The target is a SinR family protein from a termite gut metagenome.

Target sequence: MLYQIIYELKNSQKDYFAFFQALKTLGETNQFMNNAWFIFSSSSEKDIYDSLKKHLDDGDHIFVSLIEKRNNLQGWLASSSVEWLNKHR

Starting binder sequence: GKTLKELYEKASPKQQKLMDKMLDHMKAAIKEQGVDKKDEEKMMKVVQDLADIFTAQYGNLIKLSDEILEEIRRYLAGQ

Predicted structure:
């Protein structure tokens, strides 16, 4: 299943290493914007959310959405991200 | 070319702090995974994997060439 993940990390004093480590290990990934990732994984959106949320502070934000094959998408991304997306849709 | 020491000494205080964090995470990963410091291939994989995580978080602040990553591996092997 293909997901997009969007977040805001607001604590400049916090070390978010564990959060990014979790992102890199959830499945096949592509960071398509500074704060946005594609993740290809067999896990549910709730399991992905739970795995990431535990590394965040109360003031941070995160949003996880499923990209279904039938969804129409439009964007302007780096070619490597477009290629990655097309390969995993 | 420039060494890890030269890169660190010329870095800003903010960049030095970030490099320290990255090196601390690499040291912890080597210990946790039980990597033999003489195994250059496994050591380099840990260095590369953690540098990738650090780049995902801070990519615009620190540039890590292949030469610098090799210097990091050598430094960590001597720890």
């Amino acid at each position: 299943m293909l997901y997009q993940i969007i977040y805001e990390l607001k604590n400049s004093q916090k070390d978010y290493f564990a959060f990014f480590q979790a992102l890199k290990t959830l499945g096949e990934t592509n960071q398509f914007m500074n704060n946005a990732w594609f993740i290809f994984s067999s896990s549910s959106e709730k399991d992905i959310y739970d795995s990431l949320k535990k590394h965040l502070d109360d003031g941070d934000h995160i949003f996880v959405s499923l990209i279904e094959k039938r969804n129409n998408l439009q964007g302007w991304l780096a070619s490597s991200s477009v290629e990655w997306l097309n390969k995993h849709r | 070319g420039k060494t890890l020491k030269e890169l660190y000494e010329k870095a800003s205080p903010k960049q030095q702090k970030l490099m320290d964090k990255m090196l601390d995470h690499m040291k912890a990963a080597i210990k946790e995974q039980g990597v033999d410091k003489k195994d250059e291939e496994k050591m380099m994989k840990v260095v590369q994997d953690l540098a990738d995580i650090f780049t995902a978080q801070y990519g615009n602040l620190i540039k890590l060439s292949d030469e610098i990553l090799e210097e990091i591996r050598r430094y960590l092997a001597g720890q």

The structures and binding effects described here are computed predictions, and experiments might show something different.

## Candidate 1: K21R and D52F

Do K21R and D52F improve the binder's affinity for the target? No, predicted affinity drops. In the starting design, binder K21 grazes target D15 and binder D52 grazes target K24. The variant cannot be placed reliably on the target, so its contacts are unknown. Phenylalanine removes a negative charge near a lysine, which may matter, but either change could be responsible. The starting design remains the running best.

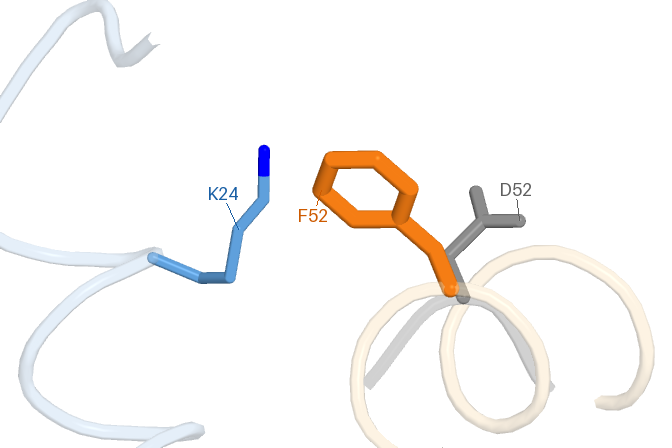
D52F beside target K24, with the old side chain in gray, the new one in orange and the target in blue. Dashes in these pictures mark polar contacts in a single prediction; some don't hold up in repeat predictions, and the text doesn't count them.

## Candidate 2: A56R and Q57M

Does the A56R/Q57M variant bind more tightly than the running best? No, it is predicted to bind less tightly. Both positions lie in the binder's third helix. A56 rests against target F20 and W37, and its backbone hydrogen-bonds to target Q31. Q57 lies against target Y16 and F20 and hydrogen-bonds to the Y16 backbone. The variant's position is uncertain, but arginine may crowd the aromatic rings, and methionine lacks glutamine's amide.

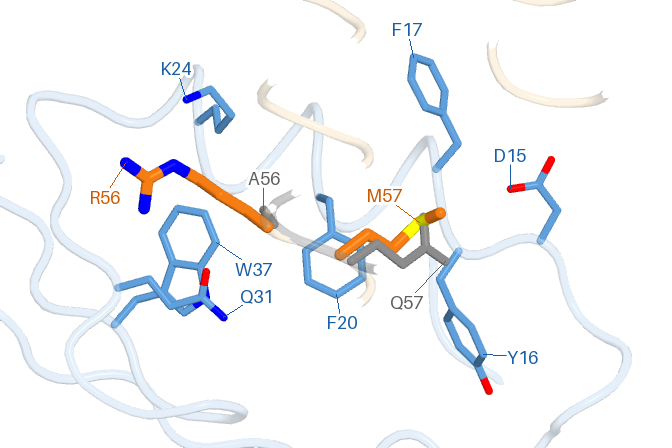
Q57M and A56R with target Y16, F20, Q31 and W37.

## Candidate 3: I53S and Q57Y

Does the I53S/Q57Y variant bind less well than the running best? Yes, less well, according to the prediction. Binder I53, also in the third helix, nestles against target F17, F20 and Q21. Serine offers little nonpolar surface to those rings, while tyrosine puts a bulky ring where Q57 reached the target's backbone. Either could hurt, though no dependable arrangement emerges to show how.

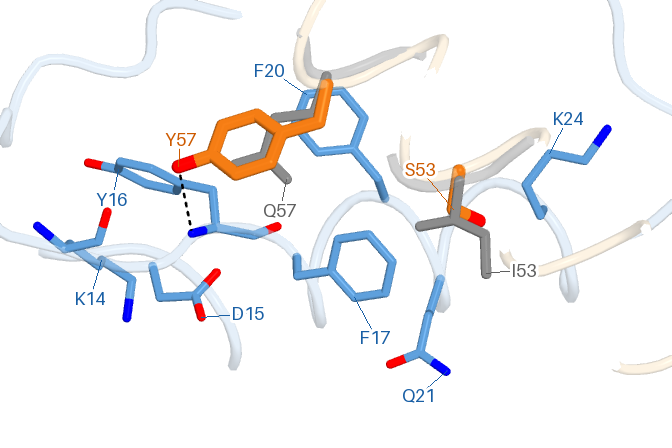
Q57Y and I53S with target Y16, F17, F20 and Q21.

## Candidate 4: I53E and A56V

Would I53E with A56V be a gain or a loss for binding? A large predicted loss. Glutamate brings a charge to where binder I53 met target F17 and F20, and burying an unpaired charge is costly. Valine adds a branch where alanine sat against target F20 and W37. These explanations are inferences, since the variant's placement is unresolved.

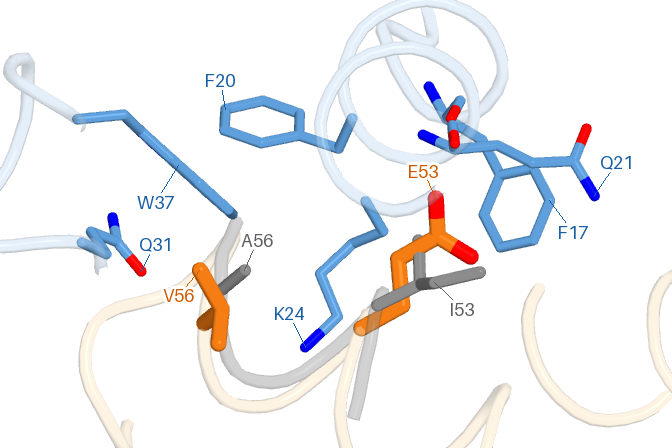
I53E and A56V, laid onto the earlier design's pose, with target F17, F20, Q21 and W37.

## Candidate 5: I53L and Q57N

Can you tell whether I53L with Q57N improves affinity? It does not: computed affinity drops. Both changes look mild, yet the model is unsure where this binder sits. Leucine is as hydrophobic as isoleucine but branches farther out, which may alter the fit against target F17 and F20. Asparagine keeps the amide on a shorter arm and might fall short of the target's Y16 backbone.

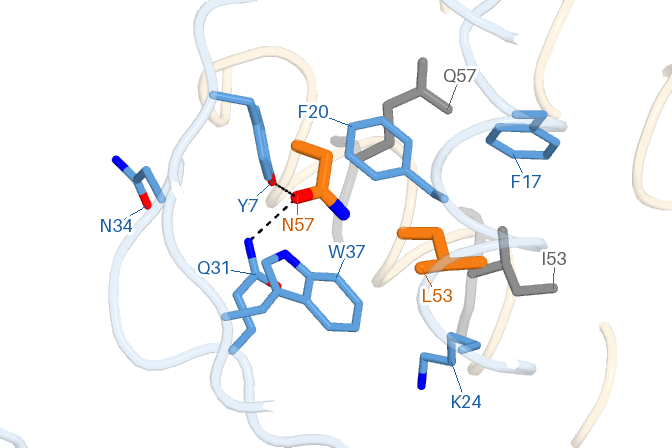
Q57N and I53L with target F17, F20, Q31 and W37.

## Candidate 6: A56T and Q57F

Does the A56T/Q57F variant bind more tightly than the running best? No, it is predicted to bind far less tightly. Threonine, like valine, branches close to the backbone and may be too wide beside target F20 and W37. Phenylalanine has no side-chain group to replace the hydrogen bond from binder Q57 to target Y16. The new contacts cannot be read with any certainty.

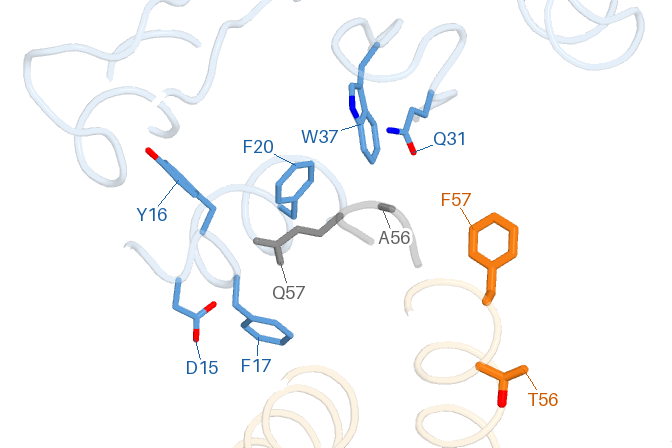
Q57F and A56T, laid onto the earlier design's pose, with target Y16, F20, Q31 and W37.

## Candidate 7: K21A and Q57E

Does the K21A/Q57E variant bind less well than the running best? Yes, the model expects weaker binding. Alanine shortens the second-helix residue that brushed target D15. Glutamate keeps the shape of binder Q57 but trades its hydrogen-bond donor for a negative charge, perhaps unwelcome near target Y16 and F20. With the binder's position in doubt, neither change can be singled out.

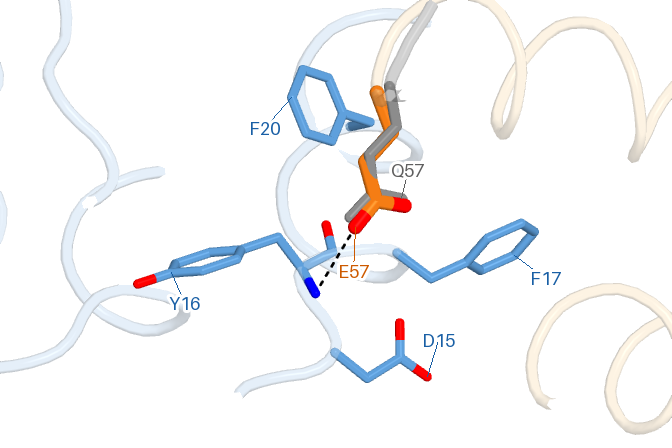
Q57E with target D15, Y16, F17 and F20.

## Candidate 8: K21N and H25I

Would K21N with H25I be a gain or a loss for binding? A large loss, as modelled. Binder H25, in the second helix, hydrogen-bonds to target D15 and leans against target F17. Isoleucine cannot make that bond, and asparagine at 21 removes a positive charge near the same aspartate. Losing these partners for D15 is a plausible cause, although the variant has no trustworthy placement.

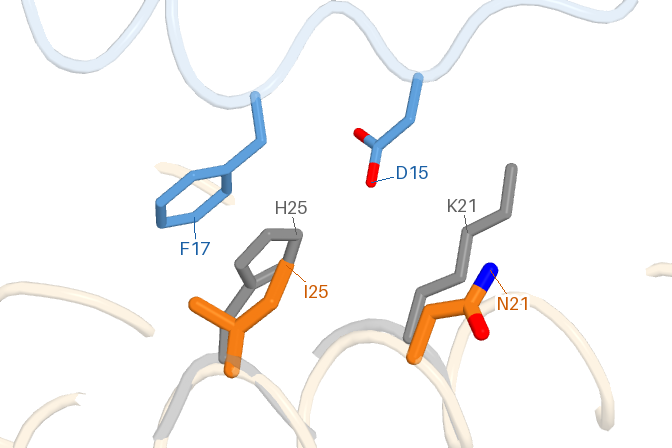
H25I and K21N, laid onto the earlier design's pose, with target D15 and F17.

## Candidate 9: I53N and A56H

Do I53N and A56H improve affinity for the target? No, predicted affinity falls. Asparagine puts a polar amide where binder I53 covered target F17 and F20, and histidine needs much more room than alanine beside target W37. The prediction does not settle on a bound arrangement, so poorer hydrophobic contact and crowding both remain possible.

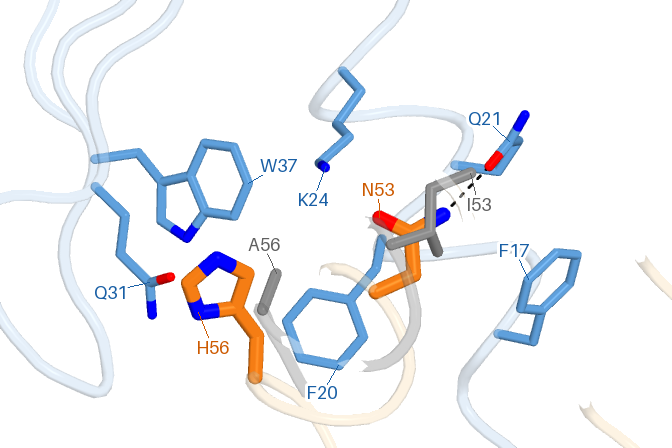
I53N and A56H with target F17, F20, Q21 and W37.

## Candidate 10: L50W and Q57W

Does the L50W/Q57W variant bind more tightly than the running best? No, less tightly in the model. Binder L50, in the third helix, touches target F17, while Q57 meets target Y16 and F20. Tryptophans might seem natural partners for these rings, but large, rigid side chains need space and the right angle. They may have neither here, and the resulting complex is poorly defined.

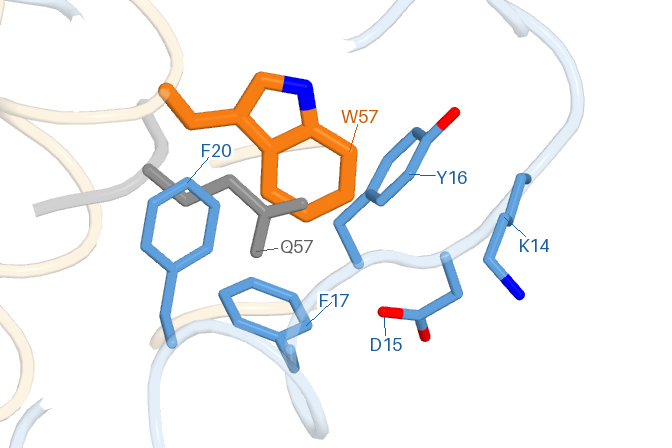
Q57W with target D15, Y16, F17 and F20.

## Candidate 11: L50I and I53Q

Does the L50I/I53Q variant bind less well than the running best? Yes, it is predicted to bind far less well. Binder L50 and I53 both touch target F17. Isoleucine keeps position 50 hydrophobic, whereas glutamine makes position 53 polar. Chemistry makes I53Q the likelier culprit, but the changes come together and the variant's contacts are unreliable.

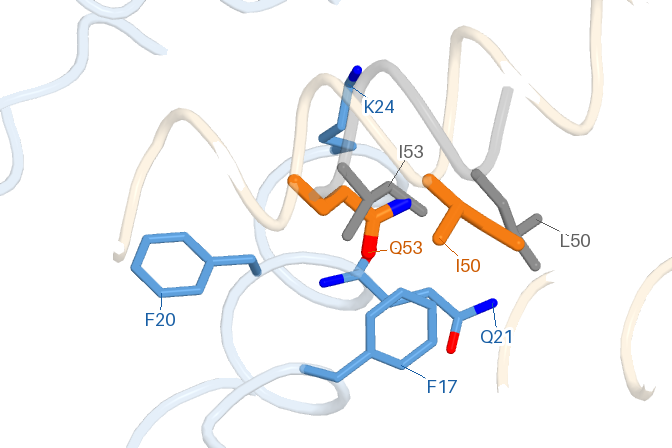
I53Q and L50I with target F17, F20 and Q21.

## Candidate 12: D52K and I53L

Would D52K with I53L be a gain or a loss for binding? A predicted loss. Lysine reverses the binder's charge at the spot that skimmed target K24, which could cause repulsion. Leucine again reshapes the side chain facing target F17 and F20. The binder's location is uncertain, and because leucine has appeared only alongside another change, its own effect stays unknown.

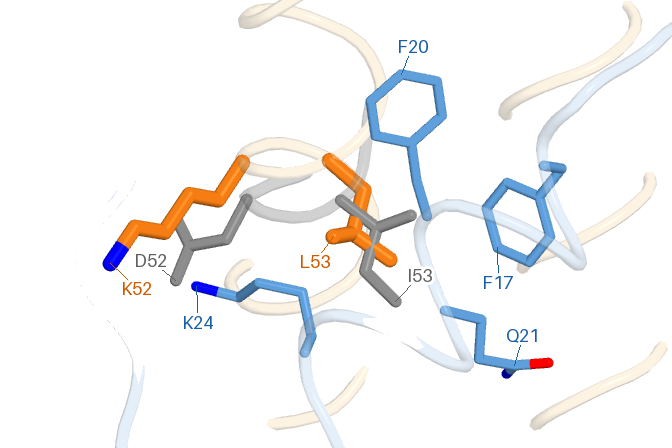
I53L and D52K, laid onto the earlier design's pose, with target F17, F20 and K24.

## Candidate 13: K21Y and I53F

Can you tell whether K21Y with I53F improves affinity? It does not: modelled affinity drops sharply. Tyrosine replaces the binder lysine near target D15, and phenylalanine replaces the isoleucine against target F17, F20 and Q21. No convincing placement results. Position 53 stays hydrophobic, so if it contributes to the loss, size or shape is the probable reason.

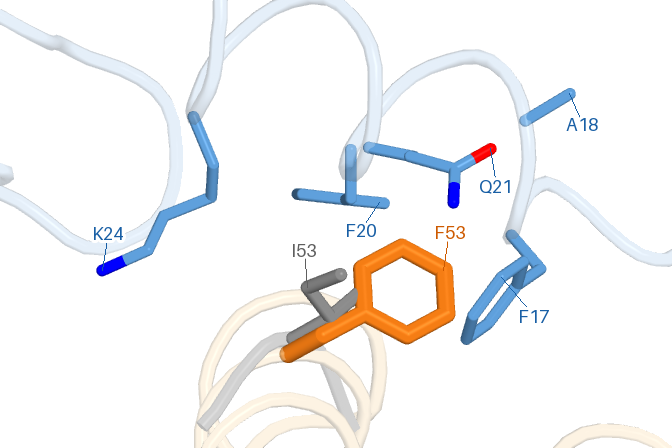
I53F, laid onto the earlier design's pose, with target F17, F20 and Q21.

## Candidate 14: K21I and T55K

Does the K21I/T55K variant bind more tightly than the running best? Yes, it is predicted to bind more tightly. Binder I21 only brushes target D15, as the lysine did. Position 55, in the third helix, has no lasting contact with the target as either threonine or lysine. The contacts do not explain the gain, though it shows that position 21 can do without a positive charge. Both changes carry forward into the new running best.

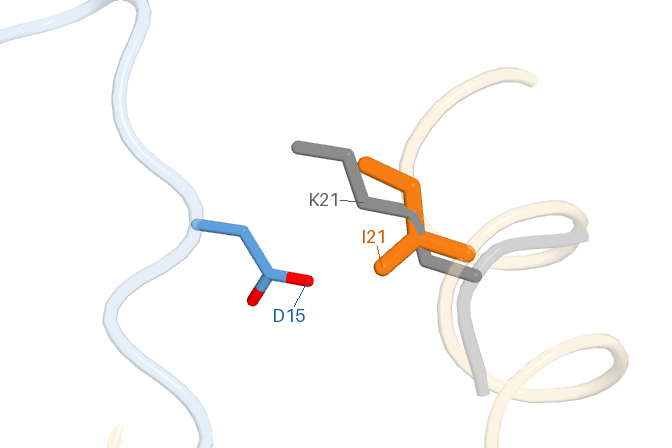
K21I beside target D15.

## Candidate 15: D24K and L50V

Does the D24K/L50V variant bind less well than the running best? No, it is predicted to bind far better. Binder V50 keeps the contact that leucine had with target F17, using a smaller side chain. Binder position 24, in the second helix, makes no persistent target contact before or after. Valine may let the helix sit more snugly, or removing a negative charge may ease the approach to target D15, but the contacts establish neither idea. Both changes join the running best.

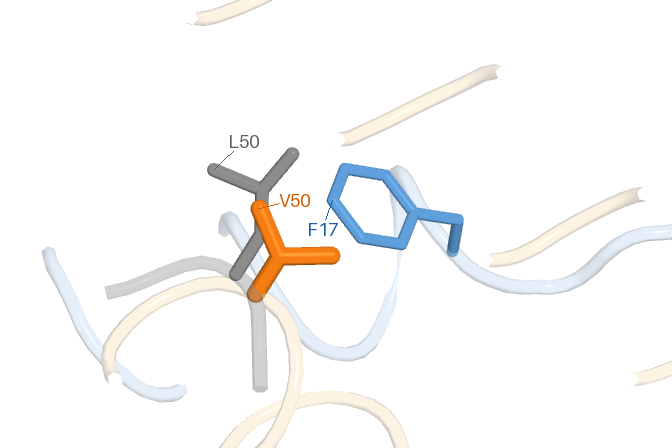
L50V beside target F17.

## Candidate 16: I53Y and F54V

Would I53Y with F54V be a gain or a loss for binding? A large computed loss. In the running best, binder I53 meets target F17, F20 and Q21, and neighbouring F54 also lies against F17. Tyrosine adds bulk and a hydroxyl at one position while valine removes a ring from the next. This may spoil the hydrophobic fit around F17, though the variant cannot be positioned with assurance.

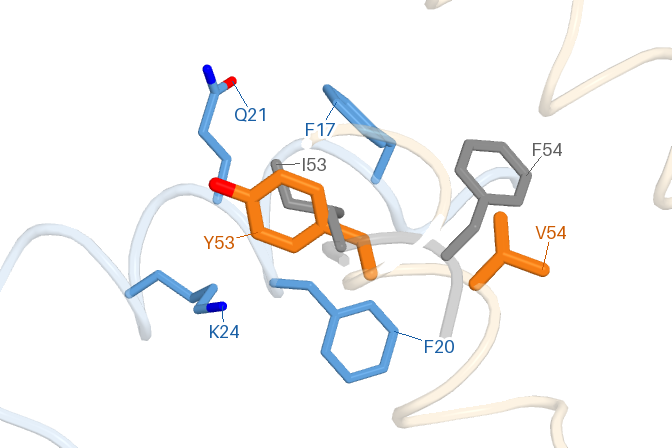
I53Y and F54V with target F17, F20 and Q21.

## Candidate 17: A56G and Q57E

Do A56G and Q57E improve affinity for the target? No, predicted affinity drops steeply. Binder G56 keeps the backbone hydrogen bond to target Q31 but loses alanine's contact with target W37. E57 touches target F20, as Q57 does in the running best, but now carries a charge. Elsewhere, binder I21 settles against target D15 and binder K24 forms a salt bridge with it, so new contacts need not mean a better design. The missing methyl group, glycine's tendency to loosen a helix and the charge beside F20 could all contribute.

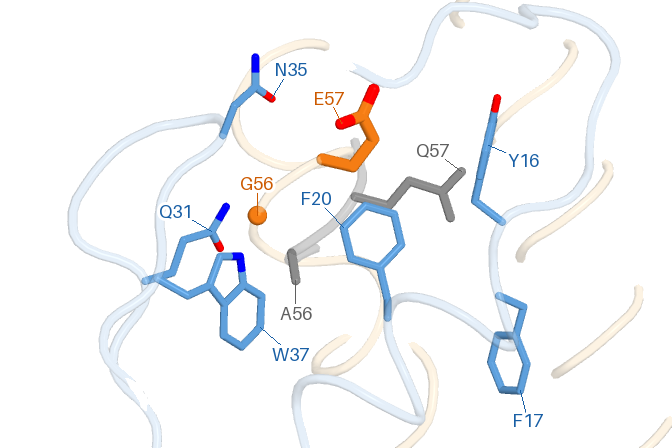
Q57E and A56G with target F17, F20, Q31 and W37.

## Candidate 18: V50F and A56E

Does the V50F/A56E variant bind more tightly than the running best? No, it is expected to bind far less tightly. Phenylalanine enlarges the binder residue touching target F17, and glutamate puts a longer, charged side chain where alanine met target W37. Crowding at either site would fit the earlier results, but the bound arrangement is too uncertain to confirm it.

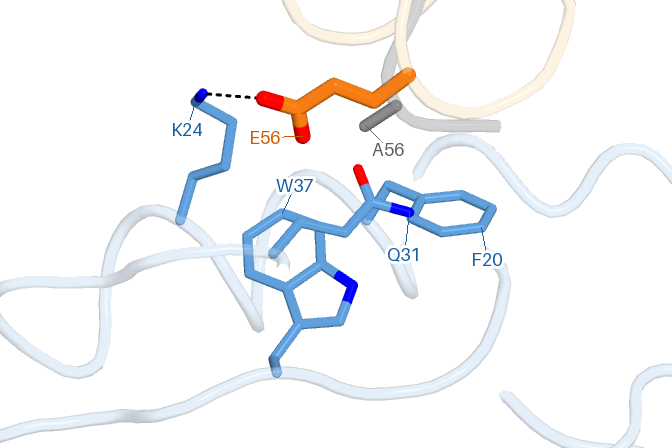
A56E with target F20, K24, Q31 and W37.

## Candidate 19: Y58F and I62L

Does the Y58F/I62L variant bind less well than the running best? No, it is predicted to bind better. Binder position 58, in the third helix, loses a hydroxyl, and position 62, in a loop, changes its branching. Neither is in regular contact with the target before or after, so the contacts leave this gain unexplained. An effect on the binder's own fold is possible. Both changes are kept.

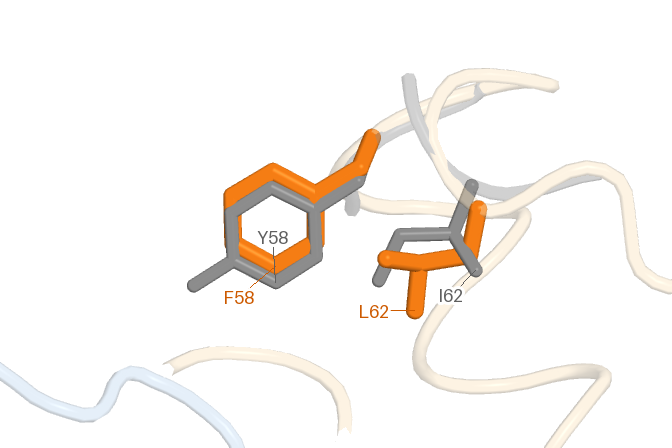
Y58F and I62L, with no target residue close enough to be drawn.

## The overall best design

Candidate 19 is the overall best, carrying K21I, D24K, L50V, T55K, Y58F and I62L. It is predicted to bind far better than the starting design, and its interface is modelled with confidence.

Final binder sequence: GKTLKELYEKASPKQQKLMDIMLKHMKAAIKEQGVDKKDEEKMMKVVQDVADIFKAQFGNLLKLSDEILEEIRRYLAGQ

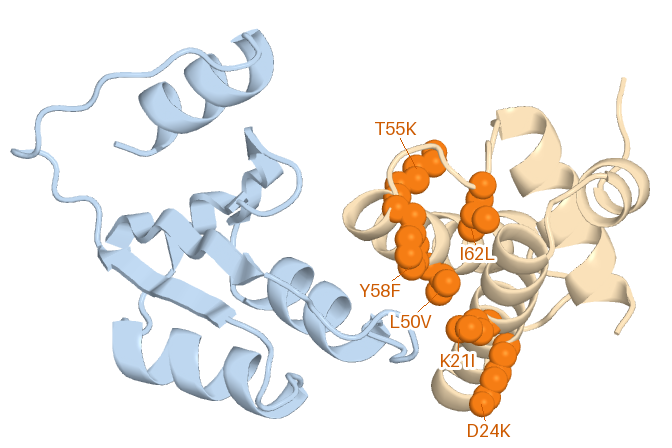
The whole final complex, with the target in pale blue, the binder in pale orange and the side chains that differ from the start as orange spheres.

## What this target wants from a binder

The predictions favor a close hydrophobic fit around target F17, supplied by binder V50, I53 and F54, with I53 also touching target Q21. Binder H25 adds a side chain that can both lie against F17 and hydrogen-bond to target D15. Alanine suits binder position 56, where it meets target F20 and W37 while its backbone bonds to target Q31. Neutral glutamine suits position 57 beside F20, although its initial hydrogen bond to target Y16 is absent from the final design.

The predictions argue against polar or aromatic replacements at 53, anything larger or smaller than alanine at 56, large rings at 50, and giving up H25, F54 or Q57. Every change came in a pair, so these are trends rather than isolated effects. The favored designs keep the central residues, use a compact valine at 50, and otherwise differ only at the edge of the interface or away from it.